# Side-chain changes in a minibinder against the tyrosine-protein kinase CpsD

The binder covers a surface of CpsD in which an exposed strand runs between helices. The strand offers backbone hydrogen bonds, while its surroundings mix nonpolar side chains with polar groups and lysines. The 74-residue binder pairs its first strand with this edge and lays its first helix alongside.

Target sequence: MAIFKKKSNGLQPVAAANLFTLNNPSAVATEQIKTIRTNISFSQEAQNLQTIMITSTVASEGKSTIAANLAVEFAHAGKNTLLIDTDLRRSTVDRTFGMHGTTKGLTSYLVHRFEELTDVIHETEVENLSVIPSGPIPPNPAELIASQGMKDVLTQLKESFDLVIVDAPPLLPVTDGQIMSNMVDGVVLVVRQNHTLKAGVKEAKQTLENAKANILGVVFNDVESSNDSGYYGEGHYDNNEQ

Starting binder: MITIKELIEVLFDDEEEAEKLYQIFLKLLKKKKKKNDDDDDDGRRRIMIVLFKYGDKPTITVVPLEEEERRRRQ

Computed backbone of the complex, before any changes:
Amino acid sequence: MAIFKKKSNGLQPVAAANLFTLNNPSAVATEQIKTIRTNISFSQEAQNLQTIMITSTVASEGKSTIAANLAVEFAHAGKNTLLIDTDLRRSTVDRTFGMHGTTKGLTSYLVHRFEELTDVIHETEVENLSVIPSGPIPPNPAELIASQGMKDVLTQLKESFDLVIVDAPPLLPVTDGQIMSNMVDGVVLVVRQNHTLKAGVKEAKQTLENAKANILGVVFNDVESSNDSGYYGEGHYDNNEQ
Amino acid sequence: MITIKELIEVLFDDEEEAEKLYQIFLKLLKKKKKKNDDDDDDGRRRIMIVLFKYGDKPTITVVPLEEEERRRRQ
């Protein structure tokens, strides 16, 4: 896919995500993904979550790269993992996993071009990782996301996989993400500092709350540190029980 | 552009909780500066902040970036 534009909203053409967790497992970026995985795992154990949506406020905040690399890392940890691309307008999973242009995807299943969900589940070179690409772009993305068929897909996936990572559309431009957030067990919101305003983050949070989504956490991506912030670490707030 | 303090305040409705998390974040930043006040003052390095709540415990994790991460995909 080549969405060409000179310059409009800073949007980039859709491109394959970099699978650095597979190609460079010792990179700092891989450690970032492992940190997110650890936080999700604690939430998953506490709440028995099976479907976890990765979304963002707007496009180009890194959500699809994080979703794909999280799926790889959960598979590396031994979980039978399914990554599903529900960003029907700006899909990436087909490019990321070497099947760009495939007709065997979520939308073609939802419109009944395939009889079995397994017809659109693709194994990957990563052990324990399967994917469902978005499929052909439909004229009615929000209606497909809201459909009973989509709910049935998620139910079937929860029966077959230990974990389902949902690469979801951004929350602010369209309603697709809000609709999806009501159908999953938990949501992780990706925010990019130099790309998103405070009002946008507040609106995204409110969108998720209005959908009664289970917000697990936020990944604040690409944050420029100050002069005295060349530091890293982990801190927990406990009510004096630490 | 949203600040880290504003992000925490937007995400956590409880002002006491938000303030405590922000103070933990500041302590994490100061530990690095105190331990190794070297010429790695590429203070324009990028970090990732992971804010999760599991059980009744909100957590904040700061994950550093190396120079190579500044040129990462995005």

All structures and outcomes here are computational predictions, and none has been measured experimentally. Each design alters the reference, meaning the best binder so far, and is compared with it. Changed residues always belong to the binder.

## I4->T + G43->D + F52->I + E69->D

With I4->T + G43->D + F52->I + E69->D, the modelled interface holds level, and the starting binder remains the reference. The smaller I52 keeps target N39 and L216 but loses I40, V188 and G217, while T4 trades nonpolar packing for a hydrogen bond to target D228. The binder also shifts and gains contacts elsewhere, which may offset these losses.

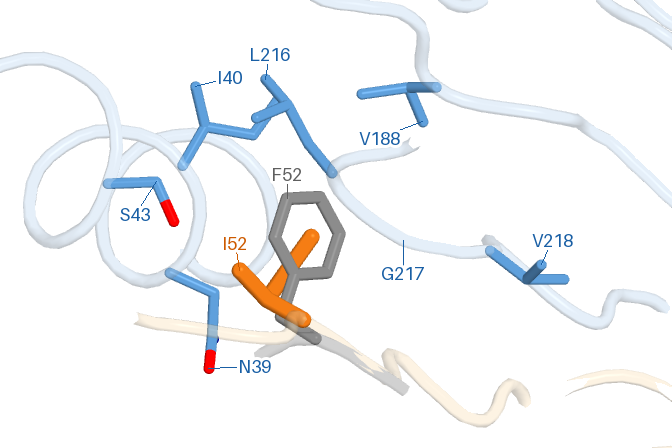
F52->I near target N39, I40 and L216, with the old side chain gray, the new one orange and target residues blue. Throughout, dashed lines are the polar contacts of just the one model drawn; the text goes by what most predictions agree on, which may be fewer bonds.

## V50->I + L51->I

V50->I + L51->I is expected to help, and both changes are carried forward. In the first strand, I50 adds target I36 to its contacts with T35 and N39, and I51 keeps the backbone hydrogen bond to target V218. Extra nonpolar reach and isoleucine's preference for strands may both contribute.

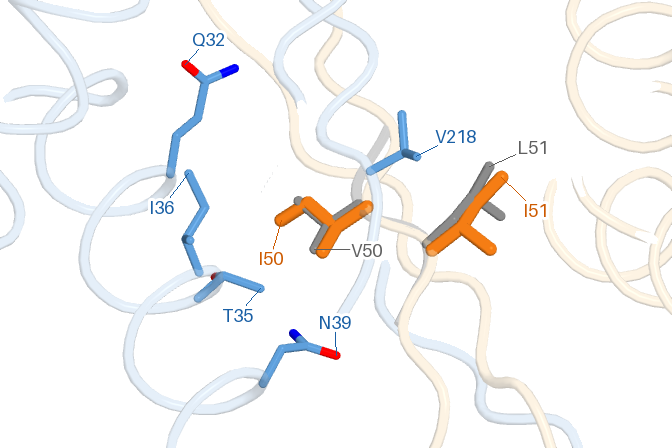
V50->I + L51->I beside target T35, I36, N39 and V218.

## I47->Y + R73->Y

The modelled interface improves with I47->Y + R73->Y, giving a new reference. Whereas R73 in the third helix has no lasting contact, Y73 rests against target F20, Q32, T65 and I66 and hydrogen-bonds to Q32. A ring with a hydroxyl plausibly suits this mixed patch. Y47 loses side-chain packing against target V223 but extends backbone pairing to D222, so either change could be responsible.

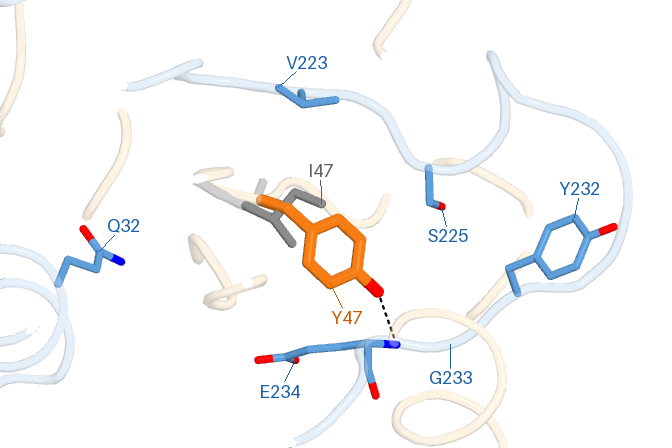
I47->Y with target V223 and S225.

## F25->Y + I49->L

F25->Y + I49->L is expected to hurt and is dropped. Y25, in the second helix, hydrogen-bonds to target D228 instead of leaning against it, and L49 retains the strand's contacts with target F220 and V223. Binder L7 loses target V218, but the contacts offer no clear cause.

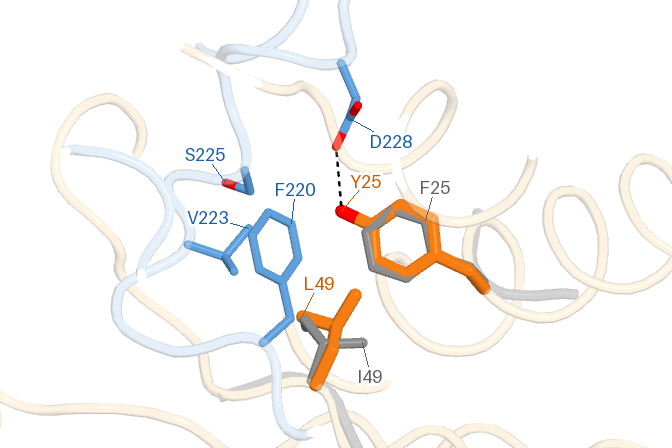
F25->Y + I49->L near target F220, V223 and D228.

## T3->I + I4->F + R46->W + I51->V

Under T3->I + I4->F + R46->W + I51->V, the modelled interface deteriorates sharply. W46, at the start of the first strand, lies against target D222, V223 and E224 but lacks arginine's salt bridge and hydrogen bond to D222. Although I3 gains packing, binder I2 loses target Q193, V201 and F220. Removing a positive charge beside acidic residues and disturbing the N-terminus may both be costly.

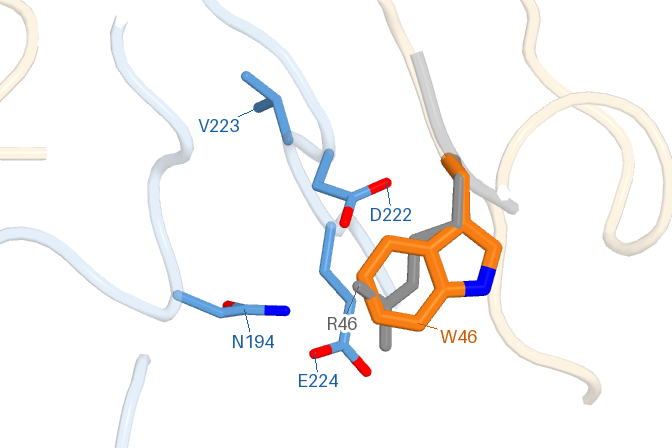
R46->W beside target D222, V223 and E224.

## L11->H + F52->M

L11->H + F52->M is expected to hurt greatly. H11, in the first helix, still meets target V218 but loses the backbone hydrogen bond to K205, and M52 no longer reaches target V188. A polar ring and a flexible chain may fill these nonpolar sites less well.

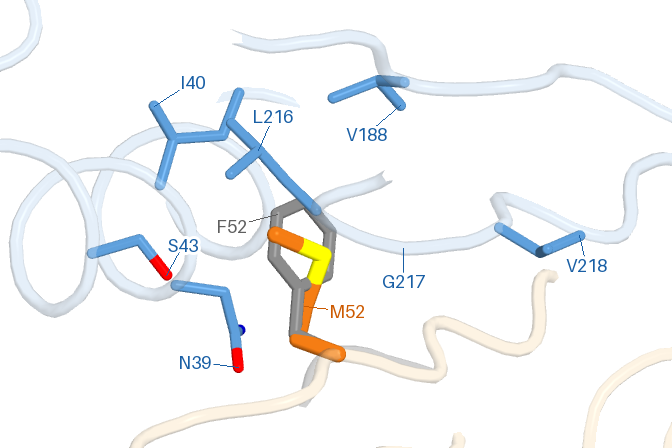
F52->M among target N39, I40, V188 and L216.

## L7->N + F12->Y

The modelled interface deteriorates markedly with L7->N + F12->Y. On the first helix, N7 keeps target F220 but loses V218, while residue 12 only grazes target K205 in either form. The likelier cause is the polar amide placed against a hydrophobic surface.

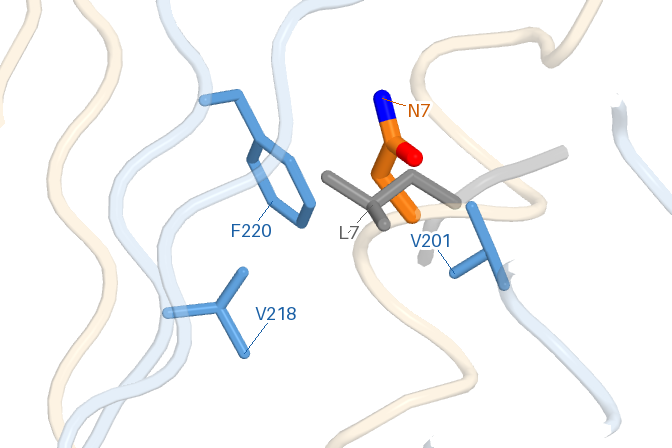
L7->N facing target V201, V218 and F220.

## L29->I + I51->E

L29->I + I51->E is expected to hurt severely. Residue 29 remains marginal to target S225, and E51 preserves backbone pairing with target V218, although the binder shifts and its M48 loses target Q32. The local contacts explain little, but a charge beside nonpolar V218 may be unfavorable.

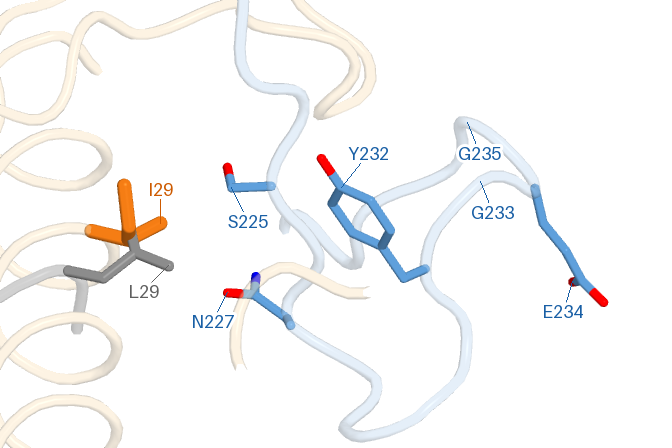
L29->I near target S225, N227 and Y232.

## I2->T + L28->E

I2->T + L28->E leaves the modelled interface about as good as before, and the reference stands. T2 gives up target V201, F220 and the backbone bond to T196, but gains a possibly compensating hydrogen bond to the backbone of target K198. Residue 28 has no persistent contact in either form.

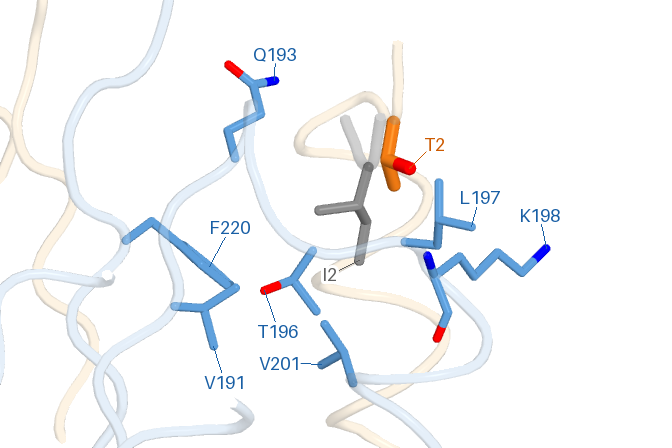
I2->T with target T196, K198, V201 and F220.

## T3->V + D13->Y

With T3->V + D13->Y, the modelled interface deteriorates. V3 gains contact with target N227. In the loop after the first helix, Y13 replaces an unfavorable like-charge approach to target E209 with a hydrogen bond, but gives up the salt bridge to K205. That ion pair may be worth more than the new contacts.

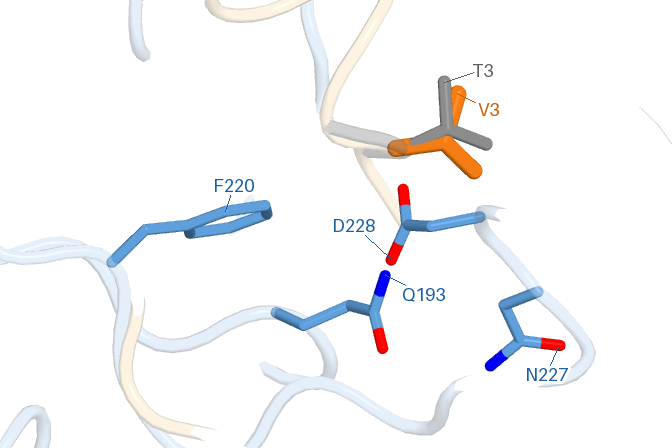
T3->V near target Q193, F220 and N227.

## F52->S + T59->S

F52->S + T59->S is expected to hurt. S52 merely brushes target N39, L216 and G217, and S59, in the second strand, loses the hydrogen bond to target N39. The smaller side chains probably leave this region underfilled.

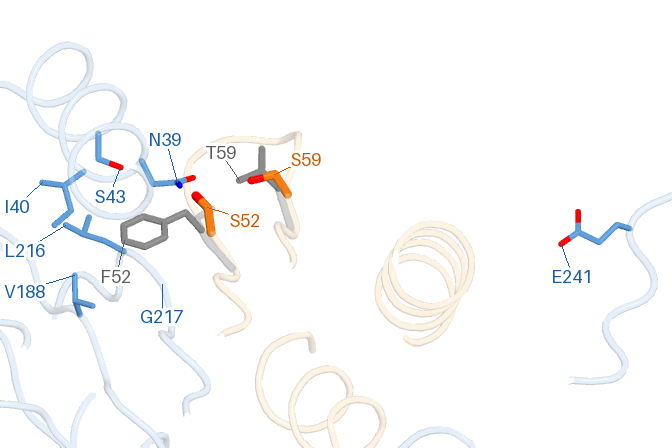
F52->S + T59->S around target N39, I40 and L216.

## I24->F + L28->Y + K33->P + F52->Y

A large deterioration of the modelled interface follows I24->F + L28->Y + K33->P + F52->Y. Y52 keeps all of phenylalanine's partners, F24 and Y28 make no stable target contact, and P33 meets target Y231. Hydrogen bonds to target N39 and Q32 disappear elsewhere. A buried hydroxyl at position 52, or proline straining the second helix, could be responsible.

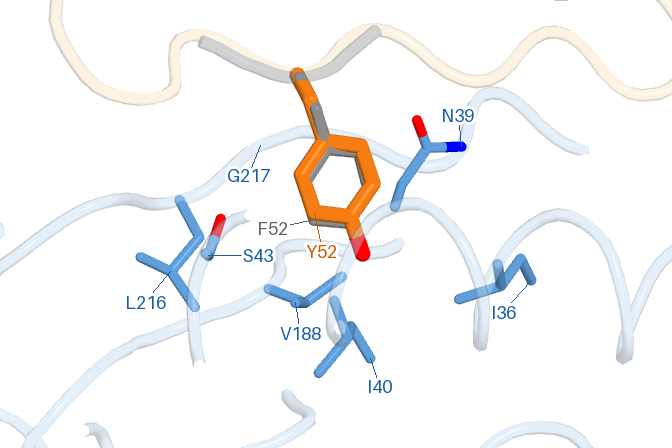
F52->Y among target N39, I40, V188 and L216.

## L7->F + L11->M + F25->Y + K57->N

L7->F + L11->M + F25->Y + K57->N improves the modelled interface, and all four changes enter the reference. F7 retains target V218 and F220 while adding V191 and V201. M11 loses its backbone bond to target K205 but lies against L189, K205 and V218. Since Y25 and N57 have no sustained target contact, fuller hydrophobic packing by the first helix is the likeliest explanation, though no change is isolated.

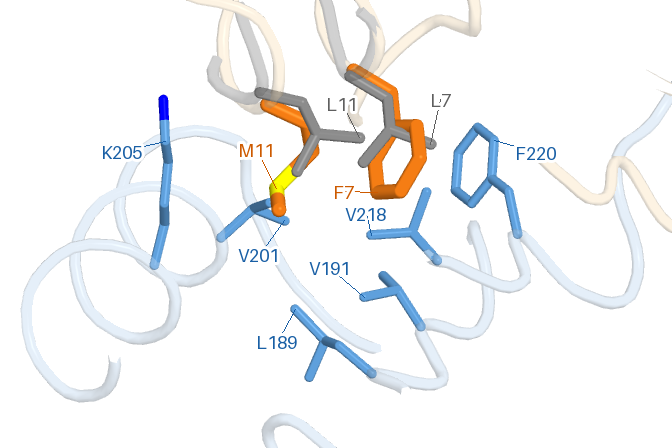
L7->F + L11->M against target L189, V191, V201, V218 and F220.

## V10->I + R72->L

V10->I + R72->L is expected to make little difference and is not kept. I10 makes the same contacts as valine with target K198, V201, K202 and K205. L72 adds target N18 and a backbone hydrogen bond to T65, without evident net benefit.

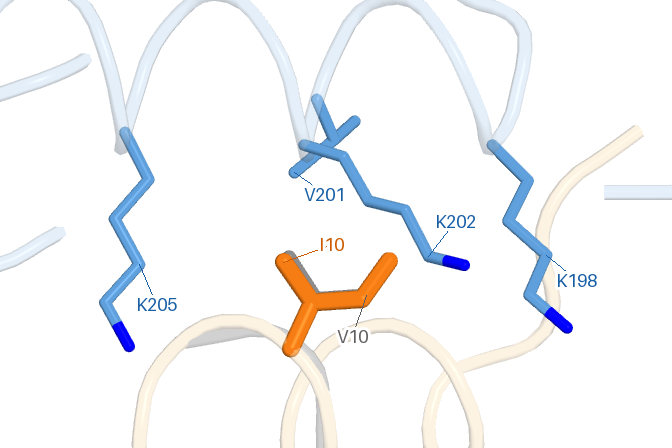
V10->I beside target K198, V201, K202 and K205.

## M48->L + F52->I

The modelled interface deteriorates steeply with M48->L + F52->I. L48 exchanges target Q32 for N221, I52 loses target V188, L216 and G217, and binder R46 loses its salt bridge to target D222. Because the first design tolerates F52->I, the cost may come from M48->L or depend on the surrounding sequence.

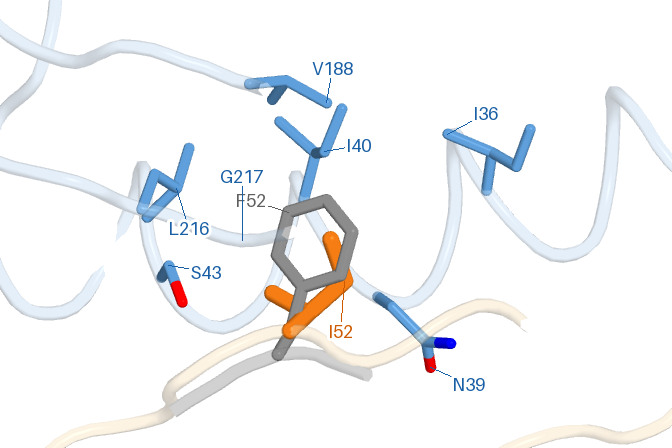
F52->I with target N39, I40, V188 and L216.

## The resulting binder and what CpsD favors

The best design carries L7->F + L11->M + F25->Y + I47->Y + V50->I + L51->I + K57->N + R73->Y. Its modelled interface is far better than the starting one and is predicted with confidence.

Final binder: MITIKEFIEVMFDDEEEAEKLYQIYLKLLKKKKKKNDDDDDDGRRRYMIIIFKYGDNPTITVVPLEEEERRRYQ

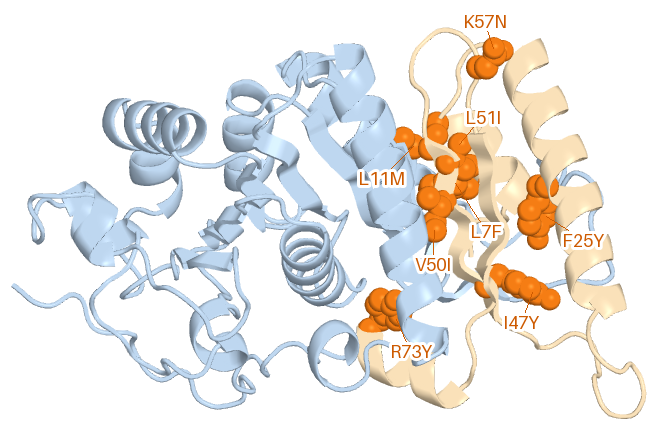
The whole final complex, with the target pale blue, the binder pale orange and side chains that differ from the start as orange spheres.

The predictions favor a binder whose residues 45 to 53 pair, backbone to backbone, along target L216 to S225. Isoleucines suit binder positions 50 and 51, and phenylalanine is the safest choice at 52, between target I40, V188 and L216. On the first helix, large nonpolar side chains at 7 and 11 cover the patch around target V218. On the third, tyrosine at 73 offers both packing and a hydrogen bond near target F20 and Q32. Complementary charges appear worth keeping, with binder R46 against target D222 and binder D13 against target K205.

The predictions disfavor designs with polar residues at binder positions 7 or 11, a negative charge at 51, serine, methionine or tyrosine at 52, or proline in the second helix. Since every design combines several changes, these preferences for individual positions remain inferences.